# A helical minibinder against a CHRD domain-containing protein

The starting design was a 76-residue minibinder that laid two helices against its target, a CHRD domain-containing protein from a Balneolaceae bacterium. The structures and binding effects I describe were all computed, and none was measured.

Target: MKKITIAFTLSFIISMAGFGQATYNVALTGIEHVPPVGTPAFGNLEVWFDSDTLYVRGTFTDLVGQYWAGHIHFGEPGKTGNRLFRLKADLNENQREGSFHESENKFALRPAQRQALRNGNLYIVISSHRHQMGEIRGQIPRM

Starting binder: MTPEERAKLEYKLELLKQLYKDAKEYLKYLKQYYKDNPNGSKKDRKERKEEIEERKKYLEERKQELEAHKEYIKQQ

Folding the sequences together gives this model.
Amino acid sequence: MKKITIAFTLSFIISMAGFGQATYNVALTGIEHVPPVGTPAFGNLEVWFDSDTLYVRGTFTDLVGQYWAGHIHFGEPGKTGNRLFRLKADLNENQREGSFHESENKFALRPAQRQALRNGNLYIVISSHRHQMGEIRGQIPRM
Amino acid sequence: MTPEERAKLEYKLELLKQLYKDAKEYLKYLKQYYKDNPNGSKKDRKERKEEIEERKKYLEERKQELEAHKEYIKQQ
Repeated sequence: MKKITIAFTLSFIISMAGFGQATYNVALTGIEHVPPVGTPAFGNLEVWFDSDTLYVRGTFTDLVGQYWAGHIHFGEPGKTGNRLFRLKADLNENQREGSFHESENKFALRPAQRQALRNGNLYIVISSHRHQMGEIRGQIPRM
Repeated sequence: MTPEERAKLEYKLELLKQLYKDAKEYLKYLKQYYKDNPNGSKKDRKERKEEIEERKKYLEERKQELEAHKEYIKQQ
């Protein structure tokens, strides 16, 4: 399945992994962080839910500090919230850019977390050594 | 300590405060969620209890980290 743009537009592709599942783009930016962070960093992620599992893949670039961590949090847009899952990133040599692979970023959701996903109350943060509370953020859409 | 060292300690203090607050709010959400969604099998009820206990432990760990850092700052 080709990447799906916002509003659930589907492109036809042939793959065993692409059977029937909607995917969602999540842009991570400093302005979406709470409080906002001035940074050139940007994340371009895809997220989807299949059976009981949330998958994350994609890339991020231009962190102003070396990568510290990536997390999925519980929280409404504009609020902070509890860390639920830690992402695993593959980093380049300078550790200011990297990628997430869905084979290492799959998270079985418990019922309360699944409800949070349904309500649009999950978000992704990437933090760096320069912004240990977080550098870029993006809200996971309802699904 | 230098002004830079103090700034790092204060930044960590604010991070630990935020982690504690967020853990407290999530535990509250989780308890309310299961109060509002009481139906389930014996397995479901066991898993809920385990999940709540895991989040209580997480909250206590965040509290202990915060209090230890406050004490460290006080002694500097």

Helix 1 made most of the contacts. At one end, the binder's Tyr11 and Leu15 rested on the target's Met133. In the middle, its Gln18, Leu19, Asp22 and Tyr26 followed the target's loop from Thr80 to Leu84, with Tyr26 also reaching Phe74. At the far end, its Tyr29 and Tyr33 met a short target helix beginning at Pro111. From helix 2, Glu51 and Glu54 faced the target's Arg110.

Each variant was built on, and compared with, the best design so far, which I will call the incumbent.

## The short target helix and its neighbors

The first variant combined E14T and Y33E. The binder's Glu14 had only grazed the target's Met133, while its Tyr33 had lain against Pro111, Ala112 and Gln115. The predicted outcome was a large loss of binding, and no reliable pose emerged. Putting a carboxylate against nonpolar proline and alanine was a plausible cause, although the two substitutions were not tested apart.

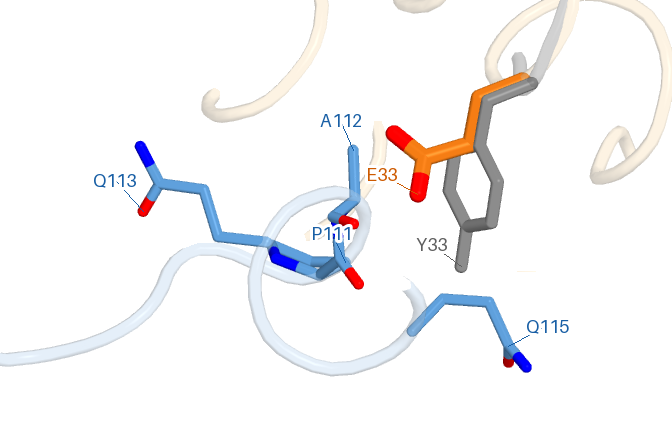
Y33E, laid onto the earlier pose by the target's Pro111, Ala112, Gln113 and Gln115, with the old side chain gray, the new one orange and target residues blue. These views use one predicted model apiece and draw its polar contacts as dashes; some don't hold up in repeat predictions, and the text doesn't count them.

Next came E14L, D22T and E51W. Besides changing Glu14, these replaced the binder's Asp22, which had hydrogen-bonded to the target's Thr80 and touched Gly81, and its Glu51, which had leaned on Arg110. One would expect this variant to bind far more weakly than the incumbent. It took a different pose, in which Leu14 and Thr22 found no lasting contact and Trp51 merely brushed the target's Pro40. Losing acids beside both a hydrogen-bonding loop and an arginine may have dislodged it.

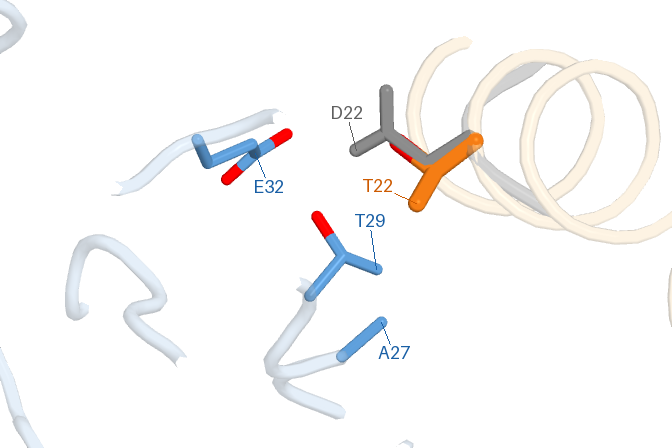
D22T, with the old binder laid onto the new pose near the target's Ala27, Thr29 and Glu32.

Y33F removed just the hydroxyl from the binder's ring on the target's Pro111, Ala112 and Gln115. Computationally, this variant bound better than the incumbent, and it took over. Phe33 kept the same partners, so the contacts did not explain the gain, though a plain aromatic ring would suit that largely nonpolar patch.

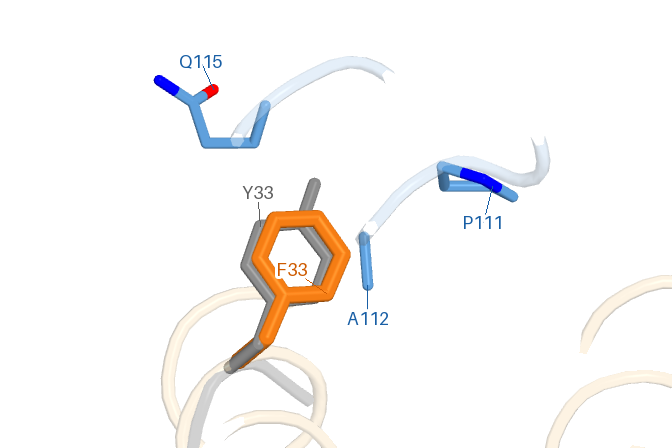
Y33F beside the target's Pro111, Ala112 and Gln115.

Then Y26R, Y34V and E51R were made together. The binder's Tyr26 had sat against the target's Phe74, Asn82 and Leu84, Tyr34 had skimmed Pro111 and Ala112, and Glu51 had touched Arg110. This variant was predicted to bind much more weakly than the incumbent, and it settled into no convincing pose. Repulsion was a reasonable suspect, since new arginines had been placed near the target's Arg83 and Arg110.

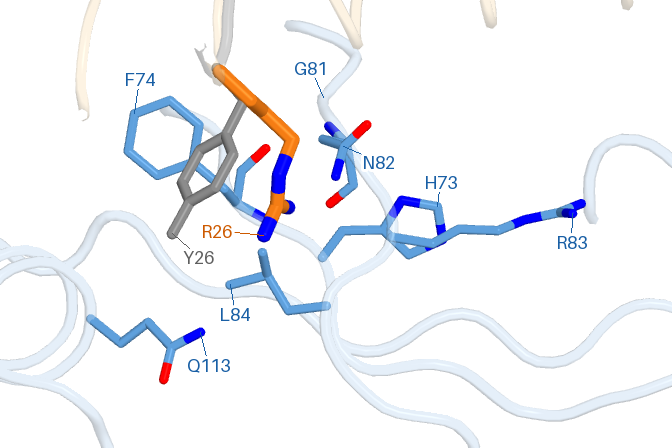
Y26R, laid onto the earlier pose among the target's His73, Phe74, Gly81, Asn82, Arg83, Leu84 and Gln113.

E51D and Y58W both fell in helix 2, where Glu51 had met the target's Arg110 and Tyr58 had scarcely reached Asn82. Against the incumbent, the predicted result was a gain, and both substitutions were carried forward. Asp51 formed a salt bridge with Arg110, Trp58 hydrogen-bonded to Asn82, and the binder's Arg55 picked up a hydrogen bond to the backbone of Arg83. The shorter acid may have placed its charge better, and the larger ring may have spanned a gap. Either could have supplied the benefit.

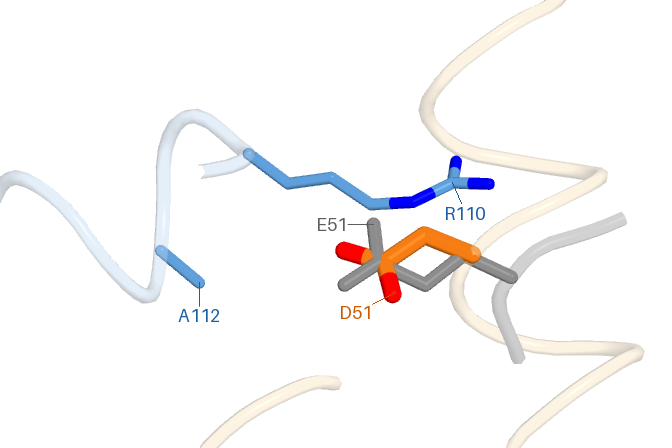
E51D beside the target's Arg110 and Ala112.

The following variant carried Y11F, Y29W and L30Q. The binder's Tyr11 had hydrogen-bonded to the target backbone at Gln132 and Met133. Tyr29 had touched Phe74 and Ala112, bonding to the latter's backbone, and Leu30 had lightly met Ala112. The modelled outcome was a loss of binding.

Phe11 and Trp29 stayed in contact but lacked those hydrogen bonds, and Gln30 remained marginal. The binder's Tyr34 gained contacts with Pro111 and Ala112, while its Gln18 and Asp22 let go of Thr80. I would infer that the new contacts did not repay the lost ones, without singling out a substitution.

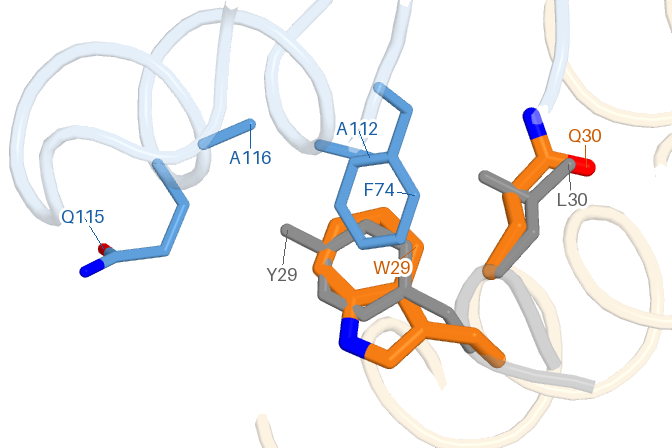
Y29W and L30Q near the target's Phe74, Ala112, Gln115 and Ala116.

## The central loop and the surfaces beside it

L19R changed a binder leucine that had rested on the target's Arg83. One would expect this variant to bind about as tightly as the incumbent, which stayed in place. Arg19 brought a positive charge close to Arg83 at no evident cost, perhaps because long, flexible side chains can turn their charges toward water.

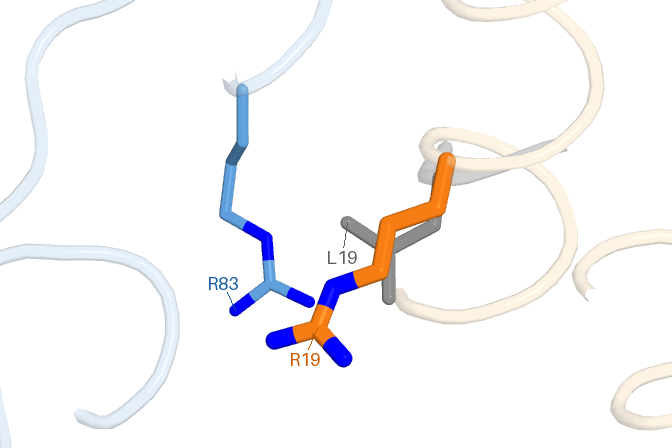
L19R beside the target's Arg83.

E14Q, D22N and F33L came as a set. The binder's Glu14 had been at the fringe of Met133, Asp22 had bonded to the target's Thr80 and touched Gly81 and Asn82, and Phe33 had covered Pro111, Ala112 and Gln115. In the computation, this variant compared very unfavorably with the incumbent.

The pose shifted. Gln14 had no stable partner, Asn22 bonded to the Gly81 backbone in place of Thr80, and Leu33 reached only Ala112. The binder's Gln18 also lost Thr80, and its Tyr29 lost Ala112. These looked like conservative substitutions, but a neutral amide and a smaller, nonaromatic side chain may have loosened two parts of the interface at once.

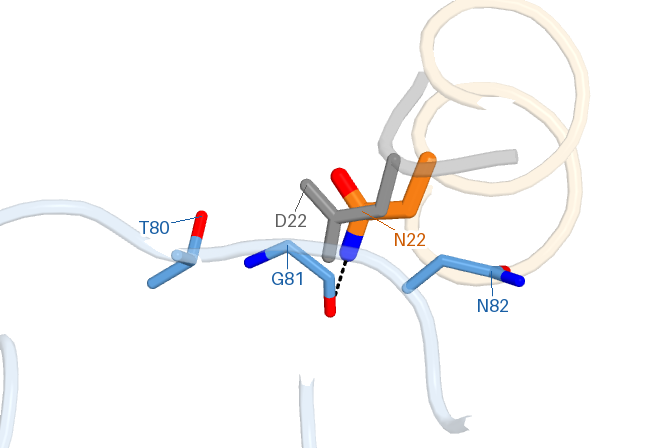
D22N beside the target's Thr80, Gly81 and Asn82.

Another set joined D22Y, Y29I and D51Q. The binder's Asp22 had held the target's Thr80, Tyr29 had met Phe74 and the Ala112 backbone, and Asp51 had paired with Arg110. This variant was predicted to show far weaker binding than the incumbent. It yielded no trustworthy pose. A bulky ring might have crowded the loop, isoleucine had no side-chain hydrogen bond to offer, and glutamine could not form a salt bridge. Any of these might have contributed.

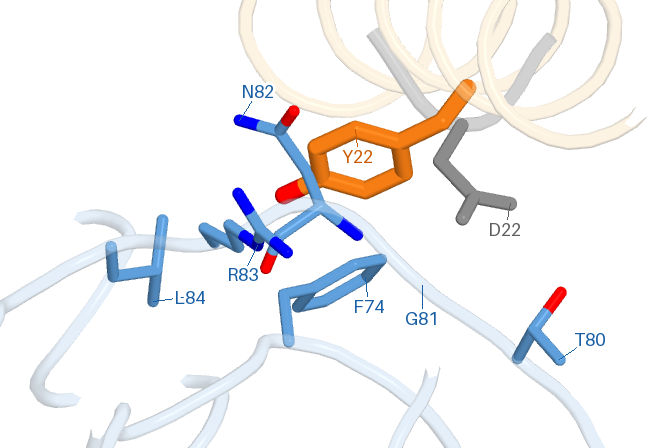
D22Y, laid onto the earlier pose by the target's Phe74, Thr80, Gly81, Asn82, Arg83 and Leu84.

F33K replaced only the binder's ring on the target's Pro111, Ala112 and Gln115. Relative to the incumbent, the predicted result was a severe loss. Again no pose could be assigned with confidence, and this time one substitution was responsible. Lysine probably lacked the flat face that the patch favored, and it brought positive charge near the target's Arg110 and Arg114.

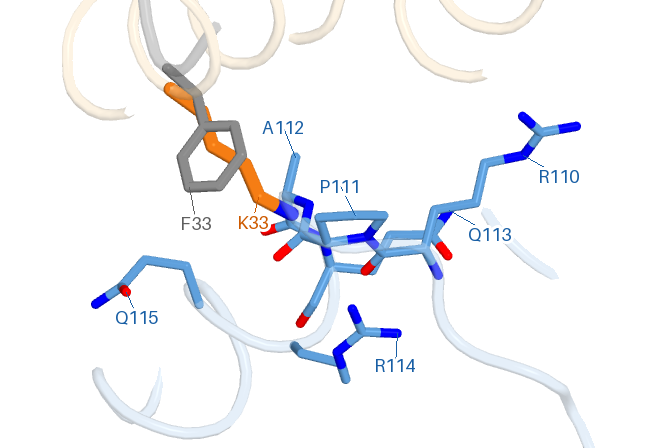
F33K, laid onto the earlier pose by the target's Arg110, Pro111, Ala112, Gln113, Arg114 and Gln115.

Y26N, R48T and R55A each shortened a binder side chain. Tyr26 had lain on the target's Phe74, Asn82 and Leu84, Arg48 had lacked a regular partner, and Arg55 had bonded to the Arg83 backbone. The computed outcome was a gain in binding, making this the new incumbent.

Asn26 kept Phe74 and Asn82 and added a hydrogen bond to Asn82, while Thr48 and Ala55 only brushed Pro111 and Asn82, respectively. The pose shifted, so that the binder's Tyr11 left Gln132 and Met133 and bonded to His33 and the Pro35 backbone. Less bulk and less positive charge may have let the binder settle against this arginine-bearing face, but the credit belonged to the set.

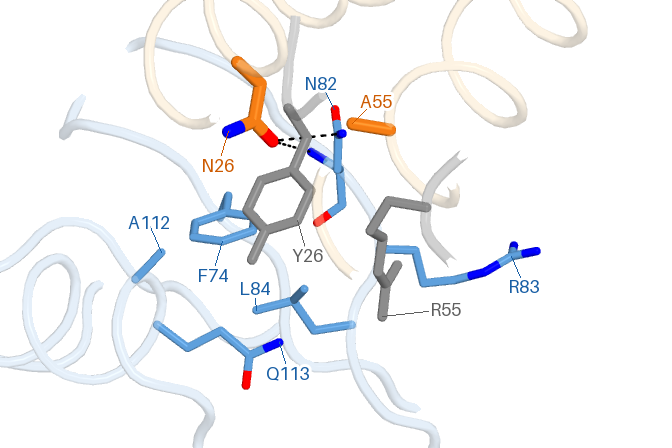
Y26N and R55A near the target's Phe74, Asn82, Arg83, Leu84, Ala112 and Gln113.

## Around the target's Pro35 and Arg110

E47W changed a binder glutamate that had touched the target's Arg110 and Pro111. One would expect binding much like the incumbent's, and the substitution was not kept. Trp47 contacted Arg110 but no longer Pro111. Its ring may simply have exchanged one modest contact for another.

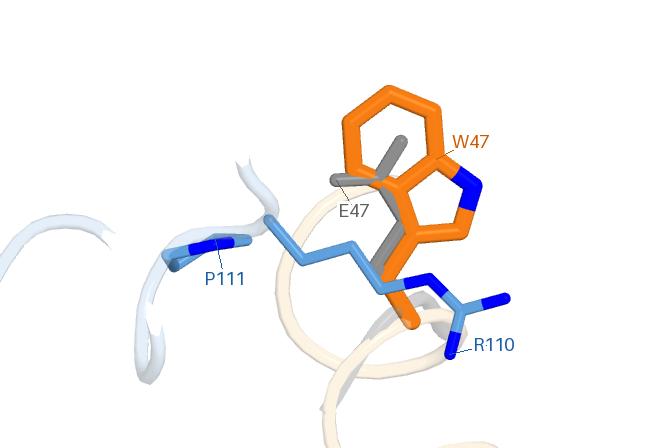
E47W beside the target's Arg110 and Pro111.

Y11R replaced the binder tyrosine that had bonded to the target's His33 and Pro35 backbone and lain against Pro35. Computationally, the variant bound comparably to the incumbent, which remained. Yet Arg11 made no persistent contact, the binder's Lys12 and Leu16 lost Met133, and its Glu14 lost Pro35. The contacts did not account for the even result, which suggested that this end contributed less than it appeared to.

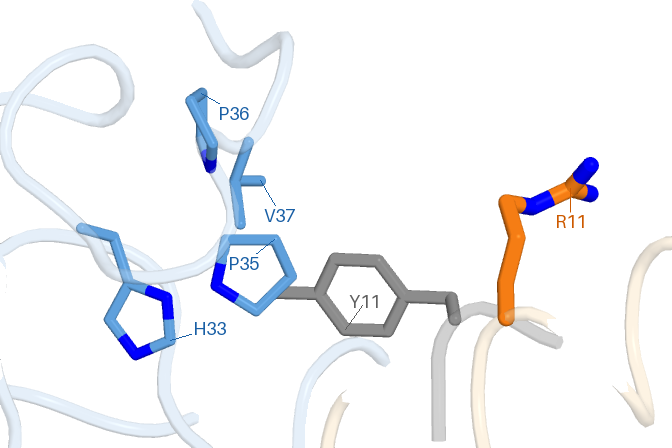
Y11R near the target's His33, Pro35, Pro36 and Val37.

L15K altered the binder leucine lying against the target's Pro35 and Met133. This variant was expected to bind on par with the incumbent, and it was set aside. Lys15 kept both contacts and added hydrogen bonds to His33 and the Val34 backbone, while the binder's Tyr11 lost its bond to His33. Lysine's hydrocarbon stem apparently stood in for leucine, and the polar changes may have cancelled.

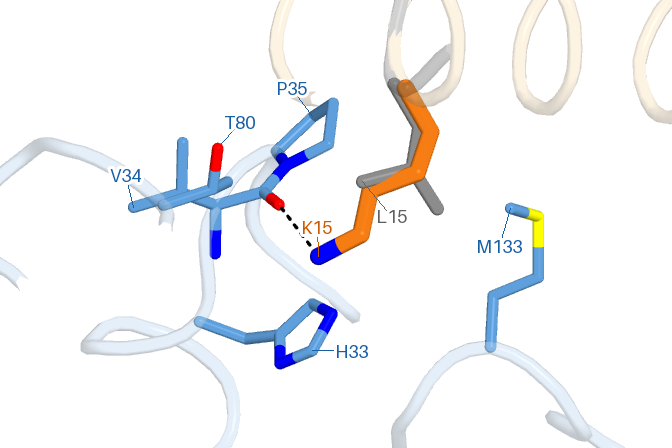
L15K among the target's His33, Val34, Pro35, Thr80 and Met133.

E47Q removed the charge from the binder glutamate on the target's Arg110 and Pro111. Against the incumbent, the predicted result was a wash, so Glu47 stayed. Gln47 kept both contacts, although the binder's Asp44 lost a salt bridge to Arg114. Taken with the tryptophan result, this suggested that position 47 did not need an acid.

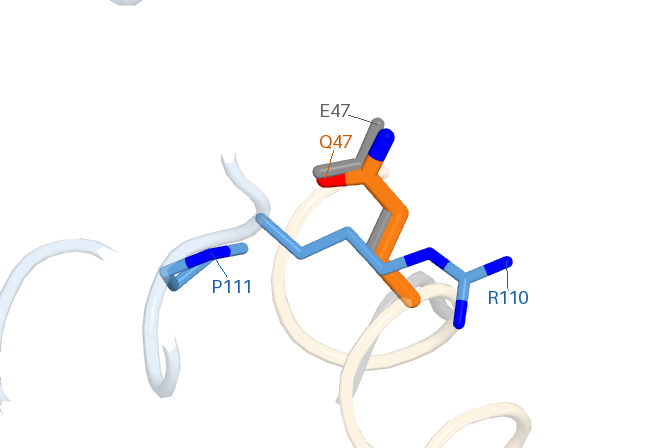
E47Q beside the target's Arg110 and Pro111.

L15M was paired with F33Y. The binder's Leu15 had touched the target's Pro35 and Met133, and its Phe33 had covered Pro111, Ala112 and Gln115. The predicted outcome was no real change in binding, and neither substitution was adopted. Met15 additionally reached His33, and Tyr33 kept the same partners. Elsewhere, the binder's Trp58 gained Gly81, and its Gln18 lost a backbone hydrogen bond to Thr80. Methionine may have offset a cost of restoring the hydroxyl, or the hydroxyl may have mattered little in this pose.

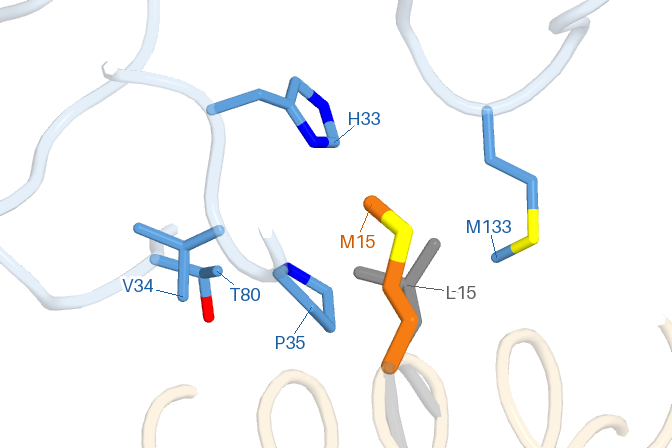
L15M among the target's His33, Val34, Pro35, Thr80 and Met133.

## The whole interface

The best design overall carried Y26N, Y33F, R48T, E51D, R55A and Y58W. It was predicted to bind far better than the starting design, with a confidently modelled interface.

Final binder: MTPEERAKLEYKLELLKQLYKDAKENLKYLKQFYKDNPNGSKKDRKETKEDIEEAKKWLEERKQELEAHKEYIKQQ

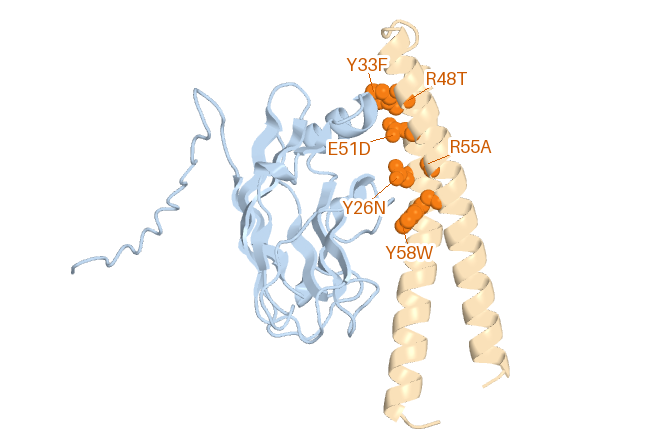
The final complex, with the target pale blue, the binder pale orange and the side chains that differ from the start shown as orange spheres.

So what did this target want? Most clearly, the predictions favored an aromatic ring at binder position 33, over the target's Pro111, Ala112 and Gln115. Phenylalanine did best, tyrosine was workable, and lysine alone was enough to lose the pose.

They also favored Asp22 hydrogen-bonded to the target's Thr80, Tyr29 bonded to the Ala112 backbone, and an acid at position 51, which joined the binder's Glu50 and Glu54 around Arg110. The target's Asn82 was well served by a small amide at position 26 and a tryptophan at 58, alongside short side chains at 48 and 55. All these preferences came from combined substitutions and were less certain. Even the peripheral Glu14 was changed only in variants that fared badly, so its role remained unresolved.

Binder positions 11, 15, 19 and 47 tolerated quite different side chains, and extra contacts there brought no predicted gain. The predictions argued against a charge at position 33 and, more tentatively, against replacing Asp22 or Tyr29, dropping the acid at 51, or adding arginine at 26 or 51.